# Nanobody mutations against NusG

The target is the bacterial transcription antitermination protein NusG.

Target sequence: MEKSWYVVHTYSGYENKVKTNLEKRVETMGMTDKIFRILVPMEEETEVKNGQKKTAMKKVFPGYVLAEMVMTDDSWYVVRNTPGVTGFVGSTAPIKTDSAAS

Starting nanobody, numbered sequentially along the chain: EVQLVESGGGLVQPGGSLRLSCAASDYSISNMLVGWYRQAPGKGREFVAAIPTTGATEYADSVKGRFTISRDNSKNTVYLQMNSLRAEDTAVYYCAALPLSDVVAVYWGQGTQVTVSS

Co-folded model of the target and the binder:
Amino acid sequence: MEKSWYVVHTYSGYENKVKTNLEKRVETMGMTDKIFRILVPMEEETEVKNGQKKTAMKKVFPGYVLAEMVMTDDSWYVVRNTPGVTGFVGSTAPIKTDSAAS
Amino acid sequence: EVQLVESGGGLVQPGGSLRLSCAASDYSISNMLVGWYRQAPGKGREFVAAIPTTGATEYADSVKGRFTISRDNSKNTVYLQMNSLRAEDTAVYYCAALPLSDVVAVYWGQGTQVTVSS
């Protein structure tokens, strides 16, 4: 199977904990050749507070974490059993549509 | 580039209903994580609801039980059904999409005004 991006559902508020824990499990469980990047979707947001302009990173899609990985029984198991993960959303099939940017 | 157009906003009395649409072009919603957000005057943008390609939706606590996010792949459109509207729901509503083949960019629509007033 080829490397692809998958959507992982988490309890809301657990996204960063899931990212950190999964990154550790990738190393300790020997998955560095199957699970590559774990992302919490973030976007820069500018606010004006007390007349001051402040910039902060905000979660765009709370409850969702993205995993770049090769789907196997072992890699699926490692992700699924990470504390705070409720499951993969949709089937475990990879996302196959090409980017509109190219 | 993904293009998003919101529609369906308007003026409604408290307790009323509206259905917002977010029509996408140049990319299929079946391959996007899509969400609705709102911004009232003088406030930051607030998450409302999100729908993945399939499976579990997410809602902000303030709208659970009143708002429903859904999608229609044949129309390449995501909807927000808003019931039991309250004055505090008054805001500009935006949709946003994250194409899963290009996870570095979030695309936003231009917004549609919802006003809940007696």

All structures and binding outcomes here come from predictions, not measurements.

## p.Pro52Tyr/p.Ser101Thr

Is the predicted effect of p.Pro52Tyr/p.Ser101Thr on affinity enhancing, neutral or detrimental?

Strongly detrimental, so the starting design remains the current lead. The binder's Pro52, in CDR2, rests against target Tyr64 and Val89, while its Ser101, in CDR3, has no lasting contact. The mutant cannot be placed reliably. Tyrosine may be too bulky here, but neither mutation is tested alone.

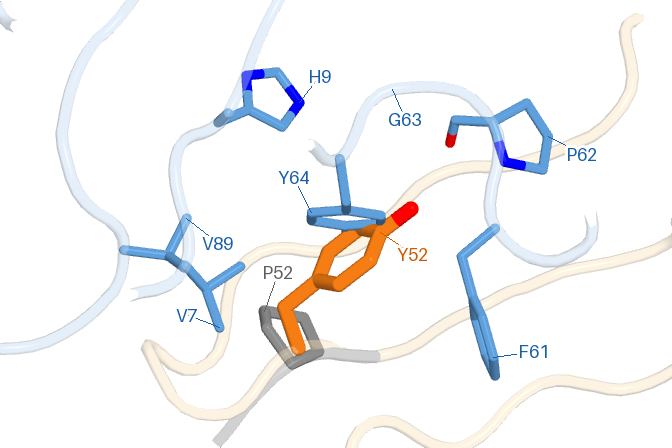
The p.Pro52Tyr site, overlaid on the earlier pose near target Tyr64 and Val89, with the old side chain gray, the new one orange and target residues blue. Throughout, dashed lines are the polar contacts of just the one model drawn; the text goes by what most predictions agree on, which may be fewer bonds.

## p.Pro52Phe/p.Glu58Phe

If we make p.Pro52Phe/p.Glu58Phe, do we lose predicted affinity?

Yes, it falls sharply. The binder's Glu58, in CDR2, hydrogen-bonds to target His9 and lies against Gly63 and Tyr64. Phenylalanine cannot make that bond, and position 52 again gains bulk. Either could explain the lack of a dependable pose.

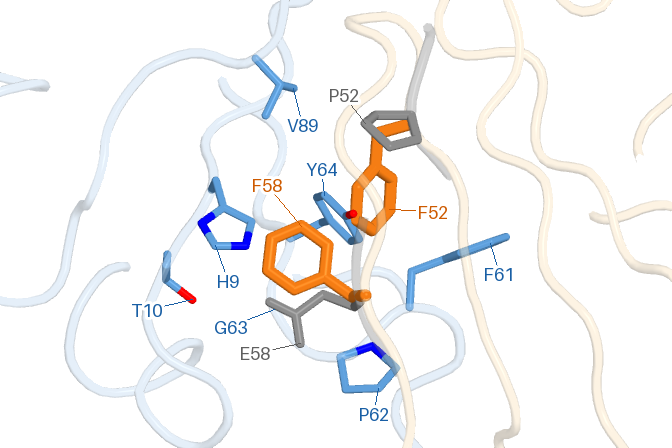
The p.Pro52Phe/p.Glu58Phe sites, overlaid on the earlier pose near target His9, Tyr64 and Val89.

## p.Leu98Val/p.Ser101Gly/p.Val103Ser

How does p.Leu98Val/p.Ser101Gly/p.Val103Ser affect the computed favourability of binding?

It goes down, and the pose becomes uncertain. In the current lead's CDR3, Leu98 touches target Pro41, Phe61 and Leu66, and Val103 touches target Trp5 and Leu66. Smaller side chains probably cover this hydrophobic surface less well, and glycine may loosen the loop.

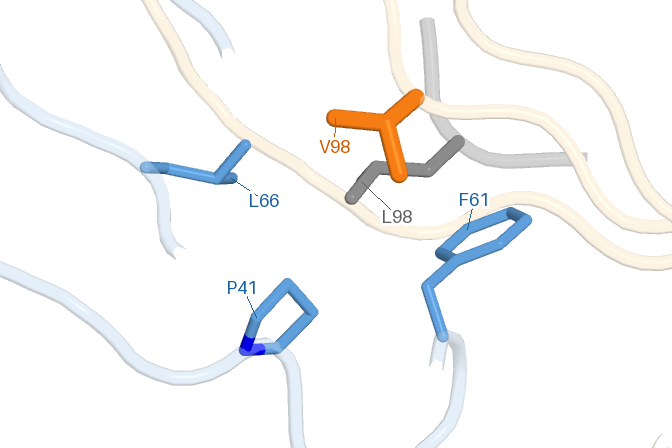
The p.Leu98Val site with target Pro41, Phe61 and Leu66.

## p.Val103Pro/p.Val106Ile

Is p.Val103Pro/p.Val106Ile expected to enhance or reduce affinity?

It is expected to enhance it, and this mutant becomes the current lead. Both CDR3 positions keep their partners: target Trp5 and Leu66 for Pro103, and target Val60 for Ile106. Proline may stiffen the loop and isoleucine may fill more space, though their contributions cannot be separated.

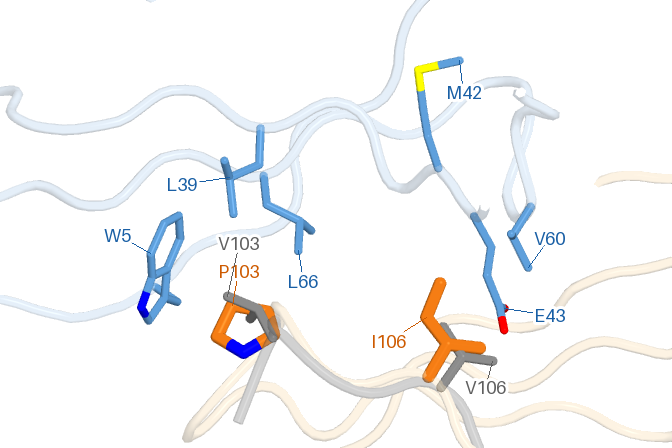
The p.Val103Pro/p.Val106Ile sites with target Trp5, Val60 and Leu66.

## p.Leu33Phe/p.Gly35Lys/p.Leu98Ser

How would you classify the predicted effect of p.Leu33Phe/p.Gly35Lys/p.Leu98Ser?

Highly detrimental, with no trustworthy pose. In the binder's CDR1, Leu33 sits against target Phe61 and Tyr64, and Gly35 grazes that same Phe61. Enlarging both while making binder position 98 small and polar plausibly upsets the fit around this aromatic ring.

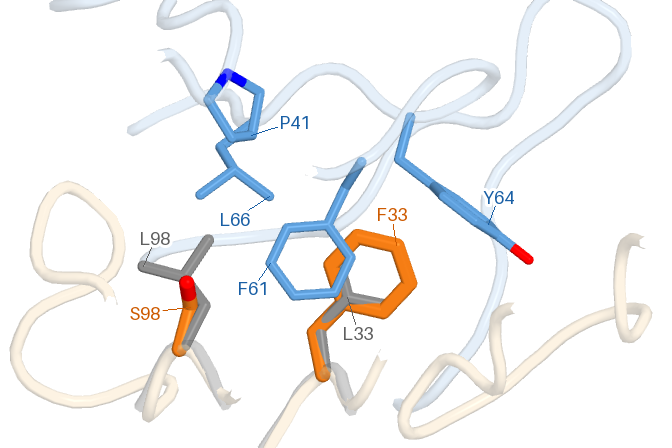
The p.Leu33Phe/p.Leu98Ser sites, overlaid on the earlier pose near target Pro41, Phe61, Tyr64 and Leu66.

## p.Gly35Phe/p.Pro52Thr/p.Ser101Arg

Does p.Gly35Phe/p.Pro52Thr/p.Ser101Arg cost us predicted affinity?

Yes, a great deal, and no clear pose emerges. The binder gains a rigid ring near target Phe61, loses the proline beside target Tyr64 and Val89, and adds a charge where it only brushes target Trp5. Any of these could be responsible.

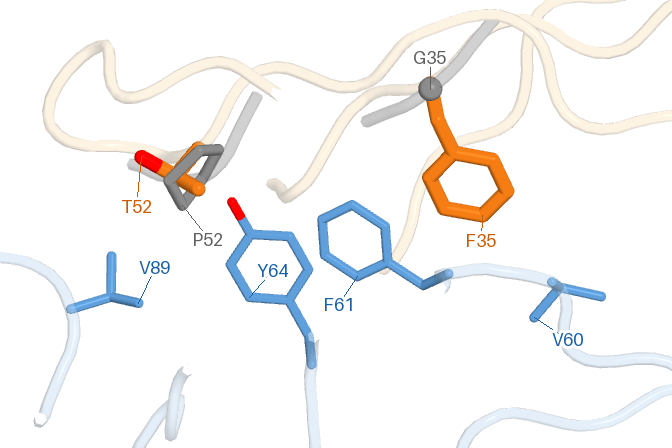
The p.Gly35Phe/p.Pro52Thr sites with target Phe61, Tyr64 and Val89.

## p.Leu33Trp/p.Thr57Met/p.Val104Phe

What does p.Leu33Trp/p.Thr57Met/p.Val104Phe do to the modelled favourability of binding?

It drops steeply, leaving the pose unresolved. The binder's Thr57 (CDR2) only skims target Tyr64, and its Val104 (CDR3) skims target Arg37 and Leu39. Its Leu33 is more closely engaged, making tryptophan there the likeliest suspect.

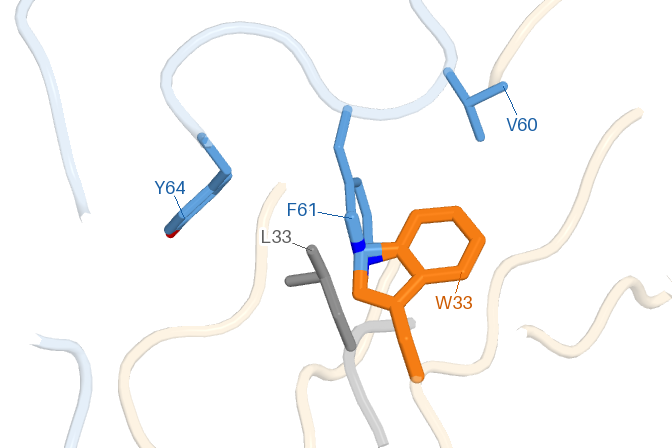
The p.Leu33Trp site with target Val60, Phe61 and Tyr64.

## p.Leu33Trp

Should we expect p.Leu33Trp alone to raise or lower affinity?

We should expect a large reduction. This mutation is enough by itself to leave the binder without a reliable pose. The space beside target Phe61 and Tyr64 apparently accepts leucine but not a broad, rigid double ring.

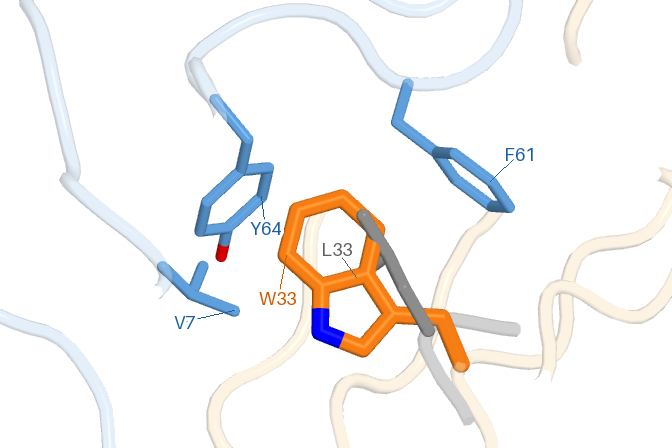
The p.Leu33Trp site with target Val7, Phe61 and Tyr64.

## p.Glu58Met

Is p.Glu58Met predicted to be enhancing, neutral or detrimental?

Detrimental. The binder's Met58 still lies against target His9 and Tyr64 and also meets Gly63, but the hydrogen bond to His9 is gone. In this pose, nonpolar contact seems a poor substitute for that bond.

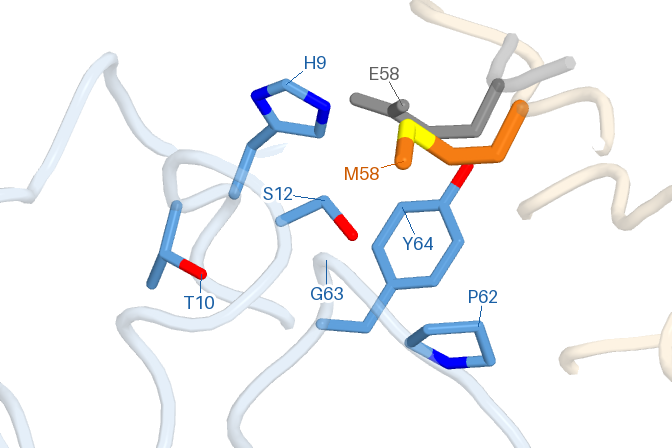
The p.Glu58Met site with target His9, Gly63 and Tyr64.

## p.Val34Ile/p.Gly35Arg

If we make p.Val34Ile/p.Gly35Arg, is predicted affinity lost?

Yes, it falls. In CDR1, Ile34 remains marginal to target Phe61, while Arg35 hydrogen-bonds to the backbone of target Val60 and lies along Phe61 and Pro62.

The pose shifts. Binder Arg45 gains a backbone hydrogen bond to target Glu45, and binder Val104 and Ile106 reach target Trp5 and Pro41. Binder Phe47, Ala50 and Pro52 lose target Pro62, Phe61 and Tyr64, respectively. These trades alone do not explain the decline.

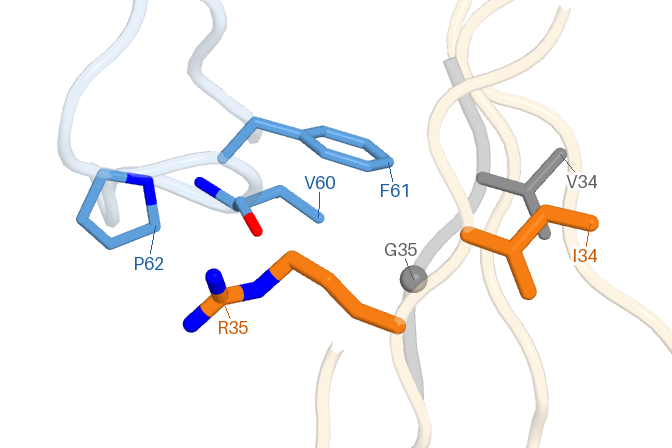
The p.Val34Ile/p.Gly35Arg sites with target Val60, Phe61 and Pro62.

## p.Leu33Tyr/p.Pro103Glu/p.Val104Phe

How does the computed favourability of binding respond to p.Leu33Tyr/p.Pro103Glu/p.Val104Phe?

It plunges, and the mutant has no credible placement. Binder position 33 again holds an aromatic ring, position 104 grows, and a charge replaces the proline facing target Trp5 and Leu66. Crowding and the cost of burying a carboxylate are both plausible causes.

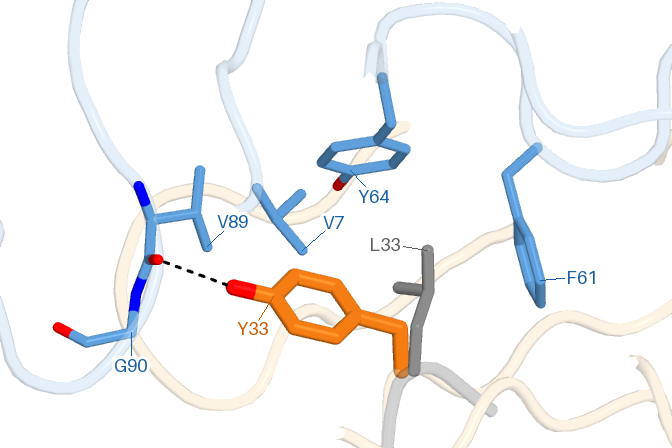
The p.Leu33Tyr site with target Phe61 and Tyr64.

## p.Thr53Ser/p.Glu58Trp/p.Pro103Ser

Is p.Thr53Ser/p.Glu58Trp/p.Pro103Ser expected to help or harm affinity?

It is expected to harm it severely, and the pose is undetermined. The binder's Thr53, in CDR2, only grazes target Gly90 and Ser91. Losing the glutamate that bonds to target His9, or the proline against target Trp5 and Leu66, probably matters more.

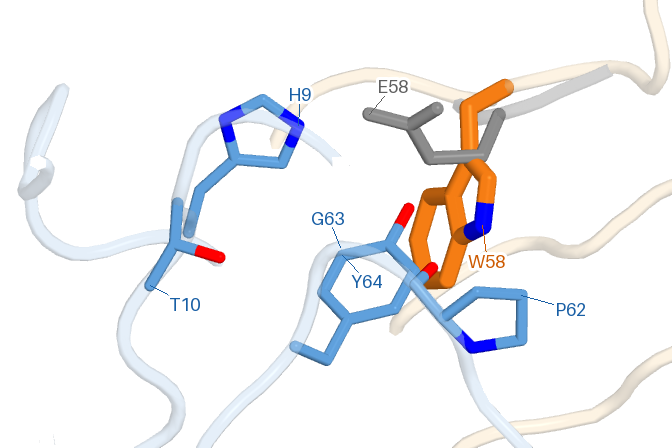
The p.Glu58Trp site, overlaid on the earlier pose near target His9, Gly63 and Tyr64.

## p.Thr57Val

How would you classify the predicted effect of p.Thr57Val?

Neutral, so the current lead stands. Valine resembles threonine in shape and likewise only brushes target Tyr64, suggesting that the hydroxyl contributes little.

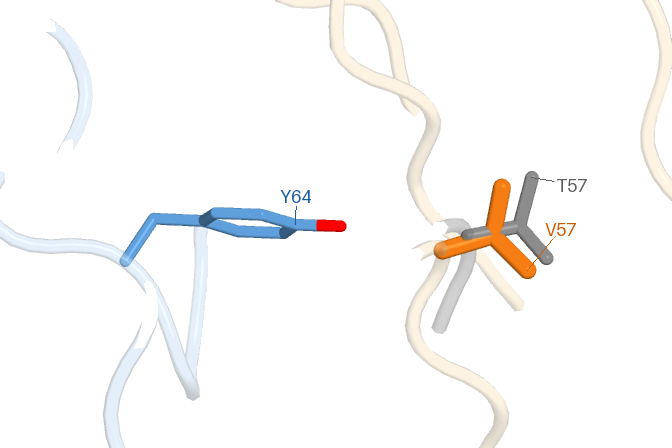
The p.Thr57Val site with target Tyr64.

## p.Leu33Ile/p.Gly35Arg/p.Pro99Lys

Do we lose predicted affinity with p.Leu33Ile/p.Gly35Arg/p.Pro99Lys?

No, we gain it, and all three mutations enter the current lead. The binder's Ile33 keeps the contacts with target Phe61 and Tyr64. Its Arg35 again bonds to the target's Val60 backbone and lies along Phe61 and Pro62. CDR3 position 99 has no lasting contact before or after.

The pose shifts, with the same losses at binder Phe47, Ala50 and Pro52 and the same bond from binder Arg45 to target Glu45. This time, binder Leu100 gains target Val89 and binder Pro103 gains target Val7. Since Arg35 also appears in a less favourable mutant, its value seems to depend on the accompanying mutations.

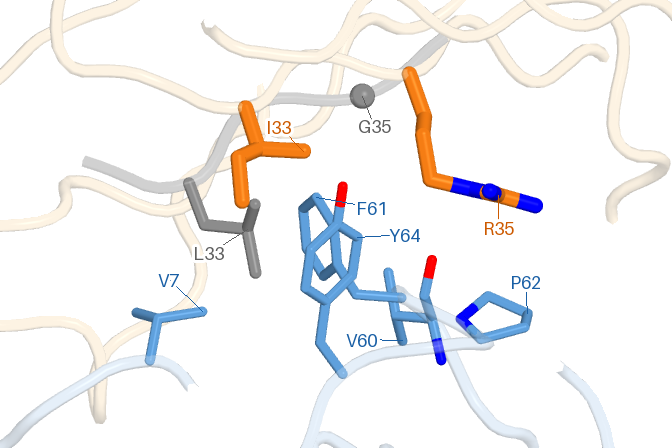
The p.Leu33Ile/p.Gly35Arg sites with target Val60, Phe61, Pro62 and Tyr64.

## p.Ser28Pro

How is the modelled favourability of binding affected by p.Ser28Pro?

It is essentially unchanged, and the mutation is not kept. Neither residue at this CDR1 position engages the target, which may explain the tolerance.

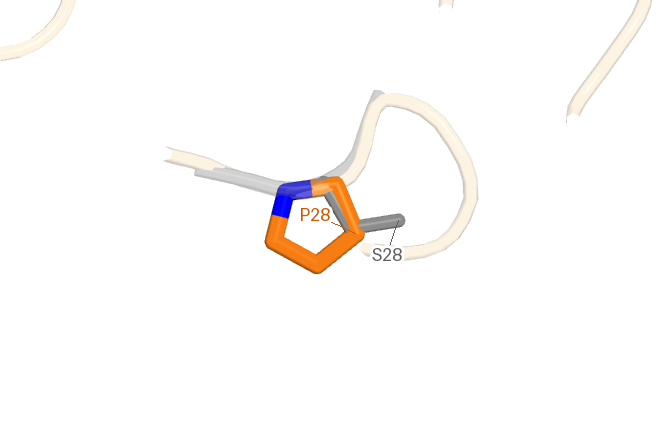
The p.Ser28Pro site, with no target residue close enough to draw.

## p.Val34Ile/p.Thr54Asp/p.Ala56Thr

Is p.Val34Ile/p.Thr54Asp/p.Ala56Thr expected to enhance or reduce affinity?

It is expected to reduce it. None of these binder positions holds a steady contact in the current lead. In CDR2, the new Asp54 grazes target Phe88, Val89 and Gly90, perhaps a poor setting for a charge. Binder Leu100 and Ser101 gain target Ile95, and Ser101 also meets target Thr97, so added contacts need not mean improvement. Ile34 has now appeared in two setbacks, but never alone.

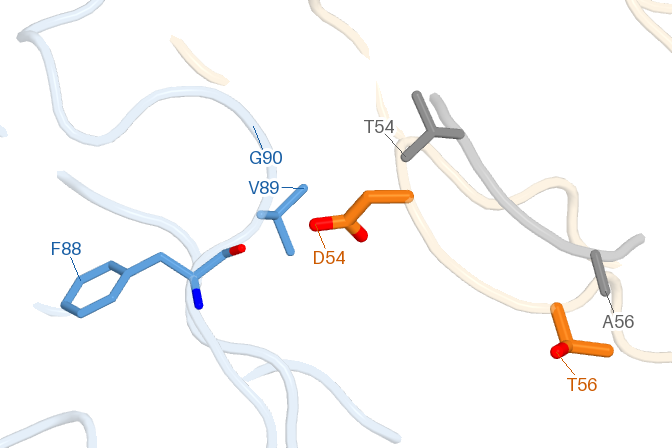
The p.Thr54Asp/p.Ala56Thr sites with target Phe88, Val89 and Gly90.

## p.Ile29Val

Is the predicted effect of p.Ile29Val enhancing, neutral or detrimental?

Enhancing, and this mutant becomes the current lead. Neither side chain at this CDR1 position engages the target, although the binder's framework Gly44 gains a backbone hydrogen bond to target Glu47. The effect is presumably indirect, and the contacts do not reveal how it arises.

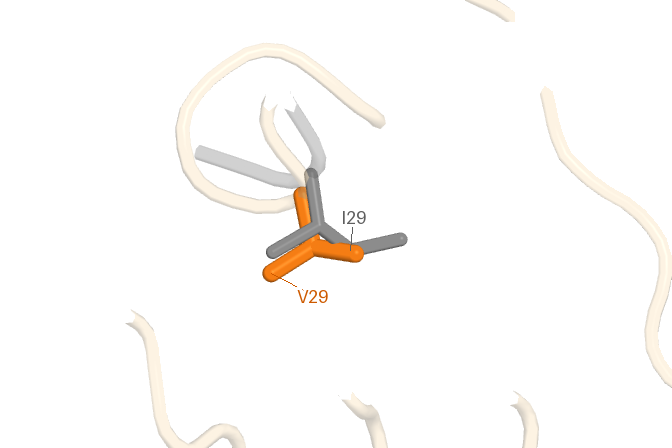
The p.Ile29Val site, with no target residue close enough to draw.

## The resulting design

The best design overall carries p.Ile29Val/p.Leu33Ile/p.Gly35Arg/p.Pro99Lys/p.Val103Pro/p.Val106Ile. It has a confidently modelled interface and is predicted to bind far better than the starting nanobody.

Final sequence: EVQLVESGGGLVQPGGSLRLSCAASDYSVSNMIVRWYRQAPGKGREFVAAIPTTGATEYADSVKGRFTISRDNSKNTVYLQMNSLRAEDTAVYYCAALKLSDPVAIYWGQGTQVTVSS

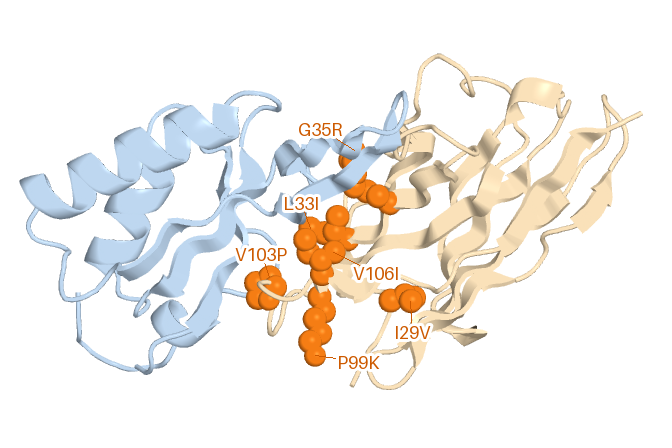
The whole final complex, with the target pale blue, the binder pale orange and side chains that differ from the start shown as orange spheres.

## What NusG wants from a binder

The predictions favour moderately sized nonpolar side chains over the target's hydrophobic surface. Binder Ile33, Leu98 and Ile106 surround Phe61 in a target loop, with Ile106 also reaching target Pro41, Glu43 and Val60. Binder Leu100, Pro103 and Val104 together cover target Trp5, Val7 and Leu66 on the strands, plus Val89 in a loop.

Hydrogen bonds complete the modelled interface. Binder Arg35, favoured in the company of Ile33 and Lys99, joins framework Tyr37 in bonding to the target's Val60 backbone. Framework Trp108 bonds to target Glu43, and binder Arg45 and Gly44 make backbone bonds to target Glu45 and Glu47.

The predictions argue against tryptophan at binder position 33 and, from combined mutations only, against other aromatics there, smaller residues at 98 and polar ones at 103. They also favour keeping binder Pro52 and Glu58, although both are tested only before the pose shifts and neither is a main contact in the final complex.